# Side-chain changes in a nanobody designed against an actinomycete protein

The target is a polyketide cyclase/dehydrase/lipid transport protein from Actinomycetes.

Target sequence: MKVITVTRATTASPETVWELFADVPGRIRWDDELESAIIEGRFGLGARGRVKLKGQPERDWEIVECVRPQRYTDRFFLPLRGTMDWAHAITPTASGCEVTFDITVAGPTAPVLRPIMRAILTRALPPTVDKLVAVAEGRVAKA

Starting nanobody (VHH) binder, numbered sequentially along the chain: DVQLVESGGGLVQPGGSLRLSCAASESILRHSAMAWYRQGPGEQRELVAVILSDGKTFYADSVKGRFTISRDNAKNMVYLLMSNLRPEDTAVYYCNRLNFEPWGQGTQVTVSS

In silico complex, binder last:
Amino acid sequence: MKVITVTRATTASPETVWELFADVPGRIRWDDELESAIIEGRFGLGARGRVKLKGQPERDWEIVECVRPQRYTDRFFLPLRGTMDWAHAITPTASGCEVTFDITVAGPTAPVLRPIMRAILTRALPPTVDKLVAVAEGRVAKA
Amino acid sequence: DVQLVESGGGLVQPGGSLRLSCAASESILRHSAMAWYRQGPGEQRELVAVILSDGKTFYADSVKGRFTISRDNAKNMVYLLMSNLRPEDTAVYYCNRLNFEPWGQGTQVTVSS
Repeated sequence: MKVITVTRATTASPETVWELFADVPGRIRWDDELESAIIEGRFGLGARGRVKLKGQPERDWEIVECVRPQRYTDRFFLPLRGTMDWAHAITPTASGCEVTFDITVAGPTAPVLRPIMRAILTRALPPTVDKLVAVAEGRVAKA
Repeated sequence: DVQLVESGGGLVQPGGSLRLSCAASESILRHSAMAWYRQGPGEQRELVAVILSDGKTFYADSVKGRFTISRDNAKNMVYLLMSNLRPEDTAVYYCNRLNFEPWGQGTQVTVSS
């Protein structure tokens, strides 16, 4: 079930944006909702890790799609056999690229979770993607 | 380690009302989305109601208009007011922060004539 889609244009290259996604622990530079993230091994299909978001439990995730530097998807595992997928796409343009975040939920709780996650992410996700773009363009100091 | 204890369950007739309570061991509710879940006989556990930290509420379609989730942050309490109860509402009801594990013991609600 689709939750929300956010797209932003940037003058940064697809490779620059990819490097920000691939530096999993370093995502705290652009994601203000993130307390910590850990990846086990190399960034790529089947990679696993843990994430801690503000106000949320520590959560396991797995990369279920990864095509450098075009797209990848994090799958977060929720109670009651639920999942939340964060699909990321980087689409080249004449002056840089567009970055798209596409969030979906699945499993038995999805009908109730979808409107909840939409309410939360409508406030939180656009500013996060704006900050990602700002960092990718060099407008925010490195941490 | 936050502890959450459910109470207020019991036997009630169809059409009746019951208020469930969930006591938190710490002042966590101000910043947490809180949820009620239930598990009926032979059924899988399901998400019933959610209240966000800003007070916005969400309900499963099966309980909309009959159940009300609320909270009192000063008392570290979450409530589920259940009205117009039906036999299919018979379940063990669990309180937790949304998407957190593990689960408490729950409180049994039985709707039977």

All structures and binding outcomes here are computed predictions, not measurements.

## 1. Binder position 50

Changing V to L at position 50, in CDR2, decreases predicted affinity. V50 rests against target I116, whereas the variant cannot be placed reliably on the target. Both side chains are hydrophobic, so the longer leucine may simply lack room. The starting design remains the current lead.

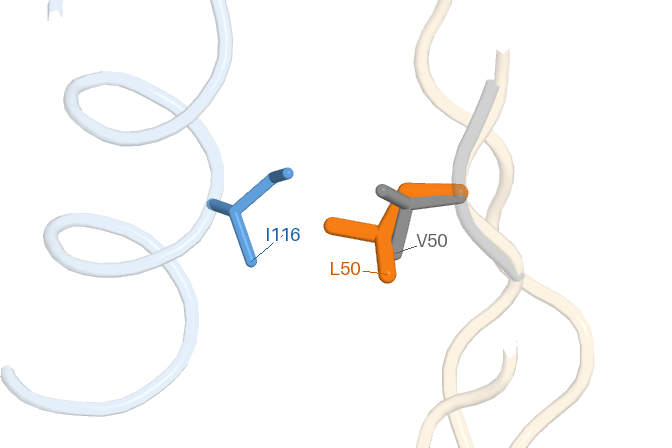
V to L at position 50, overlaid on the earlier pose, with the old side chain gray, the new one orange and target I116 blue. These views use one predicted model apiece and draw its polar contacts as dashes; the description keeps to bonds found in a majority of the models.

## 2. Binder position 101

With E to I at position 101, in CDR3, the design ranks lower than the current lead. E101 contacts target P79, and the binding mode becomes uncertain with isoleucine. This position may prefer a flexible, acidic side chain despite its nonpolar neighbor.

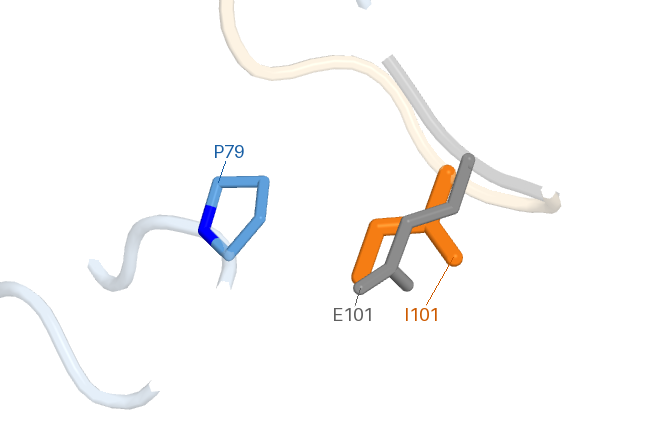
E to I at position 101, beside target P79.

## 3. Binder positions 58 and 100

This design combines F to I at position 58 with F to S at position 100, and computed binding goes down. In the current lead, F58 in CDR2 covers target P115 and I116, while F100 in CDR3 meets target Q56 and P57. The variant has no dependable placement. Losing aromatic surface is a plausible cause, but the two effects cannot be separated here.

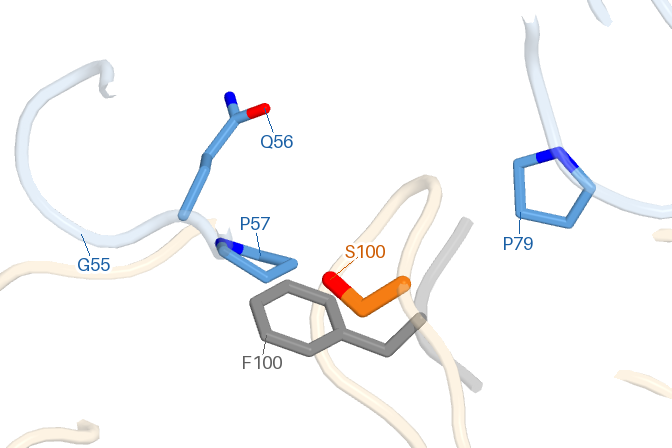
F to S at position 100, with target G55, Q56, P57 and P79.

## 4. Binder positions 53 and 98

Pairing S to N at position 53 with L to G at position 98 ranks worse. S53 in CDR2 has no persistent target contact, while L98 in CDR3 touches target L113. How the variant would bind is unclear. Glycine removes a hydrophobic side chain and may loosen the loop, though either change could be responsible.

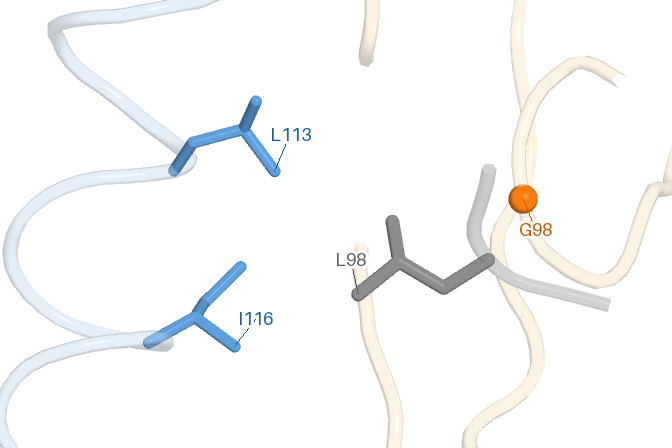
L to G at position 98, overlaid on the earlier pose, with target L113 and I116.

## 5. Binder position 58

On its own, F to I at position 58 lowers predicted affinity. Without the ring that lies against target P115 and I116, the binder finds no convincing orientation. A branched side chain probably covers this helix surface less well. This change could account for design 3, leaving the effect of S100 unknown.

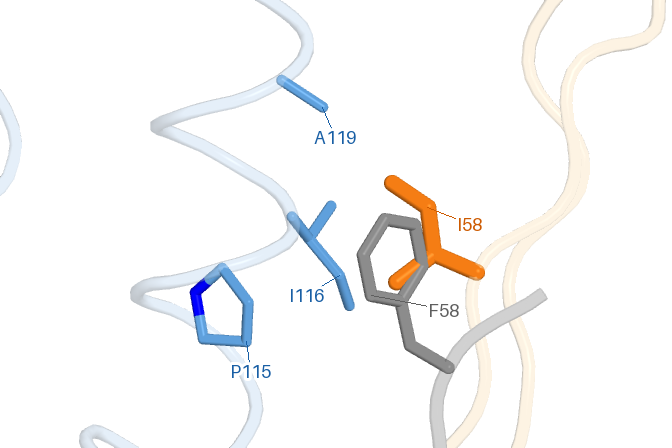
F to I at position 58, with target P115, I116 and A119.

## 6. Binder position 101

After a change of E to R at position 101, computed binding goes down. Glutamate sits against target P79, but the arginine variant yields no reliable complex. Both a hydrophobic and a positive replacement fare worse, suggesting that glutamate's charge or shape matters.

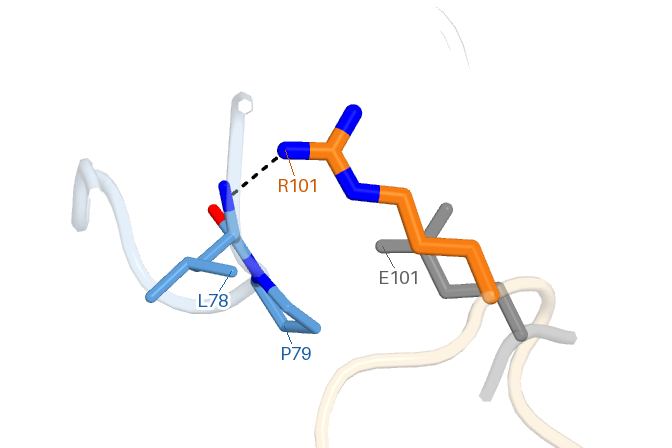
E to R at position 101, near target L78 and P79.

## 7. Binder position 33

Changing A to E at position 33, in CDR1, increases predicted affinity, and this design becomes the current lead. A33 has no lasting target contact, whereas the longer E33 reaches target I120, presumably through its methylene groups.

Elsewhere, binder F58 gains target A119, binder Q44 loses its hydrogen bond to target R81, and binder L47 loses target T109 and L113. The benefit may therefore involve a shift in how the whole nanobody sits.

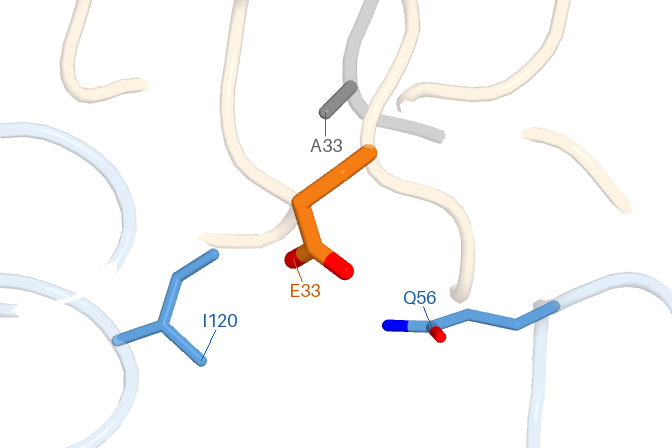
A to E at position 33, with target Q56 and I120.

## 8. Binder positions 32 and 101

A design with S to V at position 32 and E to I at position 101 ranks lower than the current lead. Either residue at position 32, in CDR1, only grazes target G55, and I101 keeps the contact with target P79. The contacts do not explain the decline, although it agrees with the result for I101 alone in design 2.

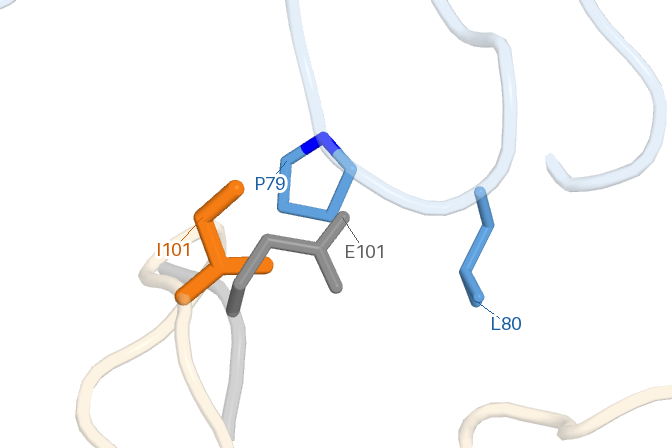
E to I at position 101, with target P79 and L80.

## 9. Binder position 99

With N to F at position 99, in CDR3, computed binding goes up. N99 touches target L78 and makes a backbone hydrogen bond to target R59. F99 keeps both interactions and also reaches target P57, P79, L113 and M117. The ring appears to fill a hydrophobic hollow between strand and helix. Binder E33 loses its contact with target I120 but is carried forward with F99 in the current lead.

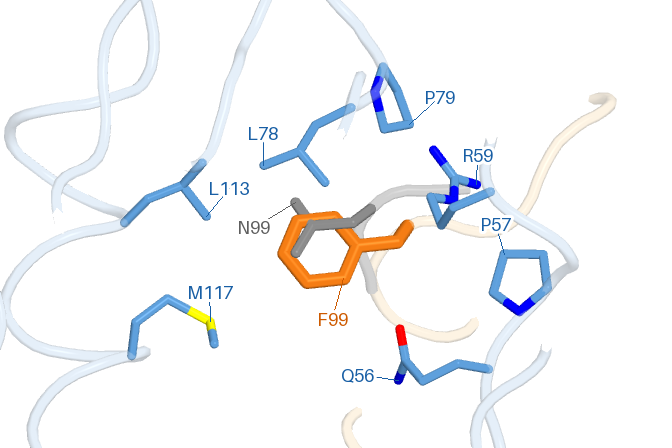
N to F at position 99, among target Q56, P57, R59, L78, P79, L113 and M117.

## 10. Binder positions 54 and 56

Together, D to N at position 54 and K to E at position 56 make the design rank higher. Both CDR2 changes join the current lead.

Previously, D54 forms a salt bridge with target R123, and K56 has no stable target partner. Now E56 makes that bridge, N54 only brushes the arginine, and binder F99 also leans against target R59. Replacing a positive charge near an arginine with a negative one plausibly helps, but neither change is tested alone.

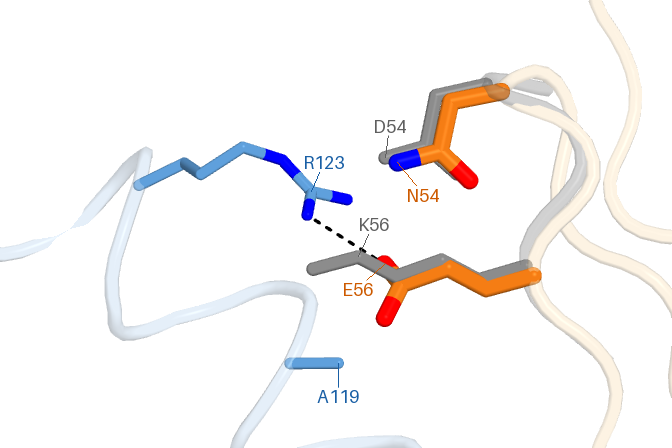
D to N at position 54 and K to E at position 56, with target A119 and R123.

## 11. Binder positions 52 and 56

Combining L to I at position 52 with E to R at position 56 decreases predicted affinity. I52, in CDR2, preserves leucine's contact with target I120. R56 loses the salt bridge to target R123 and only skims target A119. Binder E33 regains target I120, while binder F99 no longer leans against target R59. Repulsion between the arginines is a likely factor, though I52 may contribute.

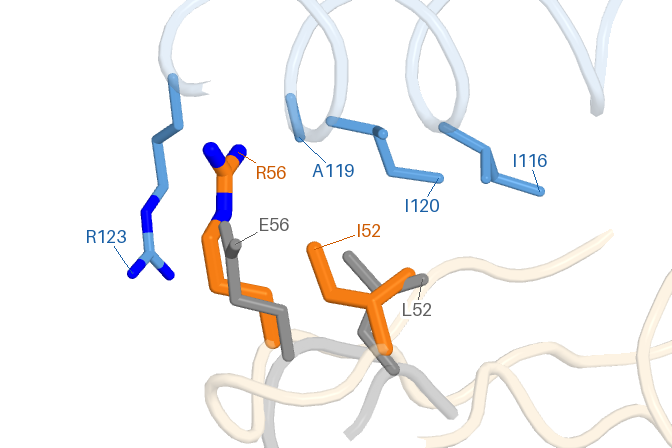
L to I at position 52 and E to R at position 56, with target I116, A119, I120 and R123.

## 12. Binder position 53

Changing S to P at position 53 leaves computed binding about level, and the current lead keeps serine. Neither residue consistently touches the target, which may explain why a rigid proline is tolerated. Binder F99 loses its packing against target R59 at no evident cost.

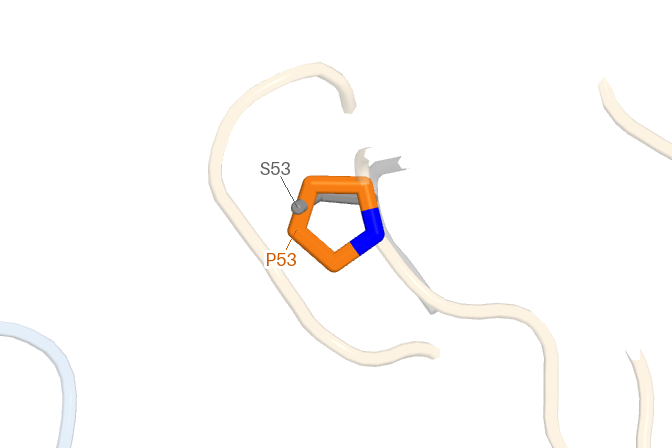
S to P at position 53, with no target residue close enough to show.

## 13. Binder position 56

The design carrying E to W at position 56 ranks worse. Tryptophan lies against target A119 but gives up the salt bridge to target R123. Added nonpolar contact apparently cannot replace the charge pair, consistent with design 11.

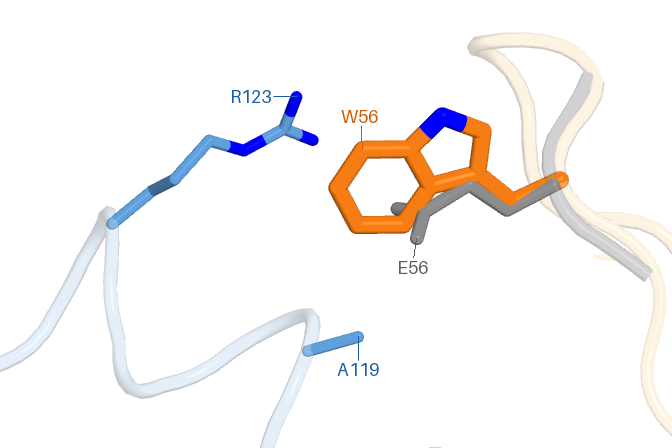
E to W at position 56, with target A119 and R123.

## 14. Binder position 52

With L to Y at position 52, predicted affinity decreases sharply. L52 nestles against target I120, whereas the tyrosine variant has no well-defined binding mode. The larger ring and its hydroxyl probably fit poorly against this hydrophobic helix face.

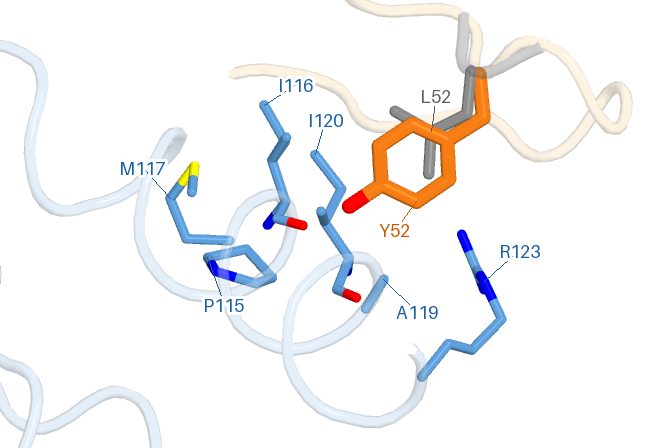
L to Y at position 52, overlaid on the earlier pose, with target P115, I116, M117, A119, I120 and R123.

## 15. Binder position 58

Changing F to L at position 58 gives a design that ranks far lower. L58 retains target P115 and I116 but no longer reaches target A119, a modest difference that may not fully explain so large a drop. Together with design 5, this suggests a need for the broad, flat ring beyond hydrophobicity alone.

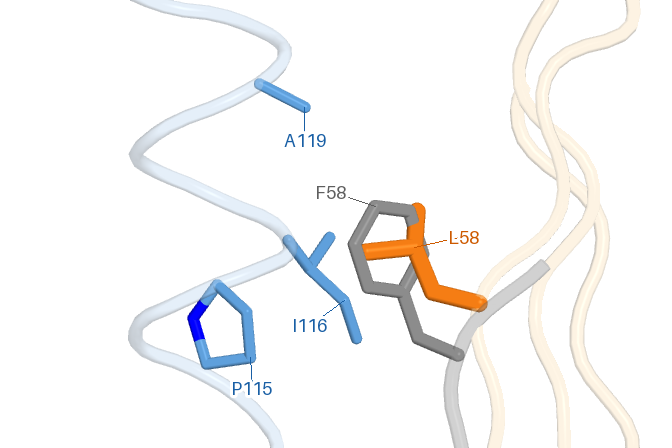
F to L at position 58, with target P115, I116 and A119.

## 16. Binder position 99

After a change of F to G at position 99, computed binding goes down steeply. F99 contacts target R59, L78, P79, L113 and M117, while the glycine variant cannot be positioned with confidence. Removing the side chain probably empties the hollow and makes CDR3 more flexible.

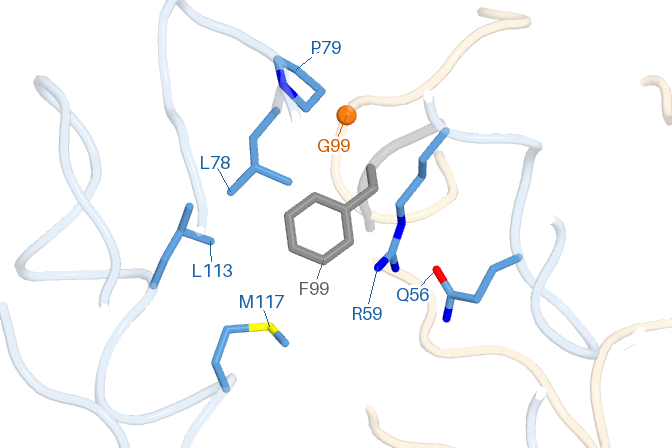
F to G at position 99, with target Q56, R59, L78, P79, L113 and M117.

## Final design and target preferences

Design 10 is the best overall and ranks far higher than the start. It carries A to E at position 33, D to N at position 54, K to E at position 56 and N to F at position 99, and its interface is predicted with confidence.

Final sequence: DVQLVESGGGLVQPGGSLRLSCAASESILRHSEMAWYRQGPGEQRELVAVILSNGETFYADSVKGRFTISRDNAKNMVYLLMSNLRPEDTAVYYCNRLFFEPWGQGTQVTVSS

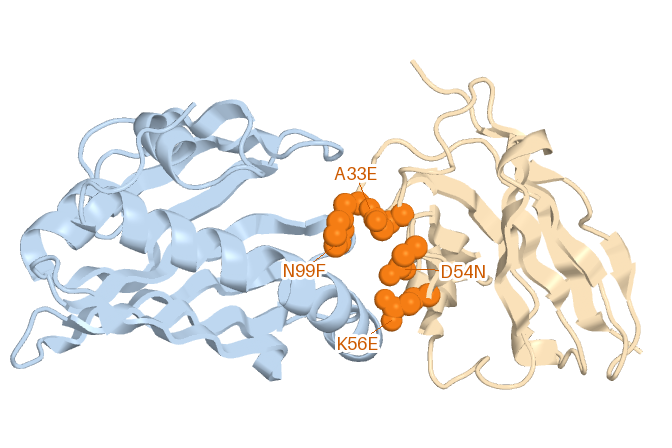
The final complex, with the target pale blue, the binder pale orange and side chains that differ from the start as orange spheres.

The predictions favor a closely fitted hydrophobic surface with a complementary charge beside it. Binder position 99 suits an aromatic ring that spans target L78, P79, L113 and M117. Position 58 suits phenylalanine against target P115, I116 and A119, and position 56 suits an acidic residue paired with target R123. The aliphatic binder residues V50 and L52 fit against target I116 and I120, respectively. Glutamate is preferred at binder position 101, beside target P79, and at position 33, although E33 has no steady contact in the final complex.

Binder F100 covers target G55, Q56 and P57. In the binder framework, Y37, R45 and W103 meet target L80, L47 meets target V112 and L113, and Q44 hydrogen-bonds to target R81. None of these is changed alone, so their side-chain preferences remain open.

The predictions disfavor extra bulk at binder positions 50 and 52, aliphatic replacements at 58, glycine at 99, and positive or hydrophobic replacements for the glutamates at 56 and 101.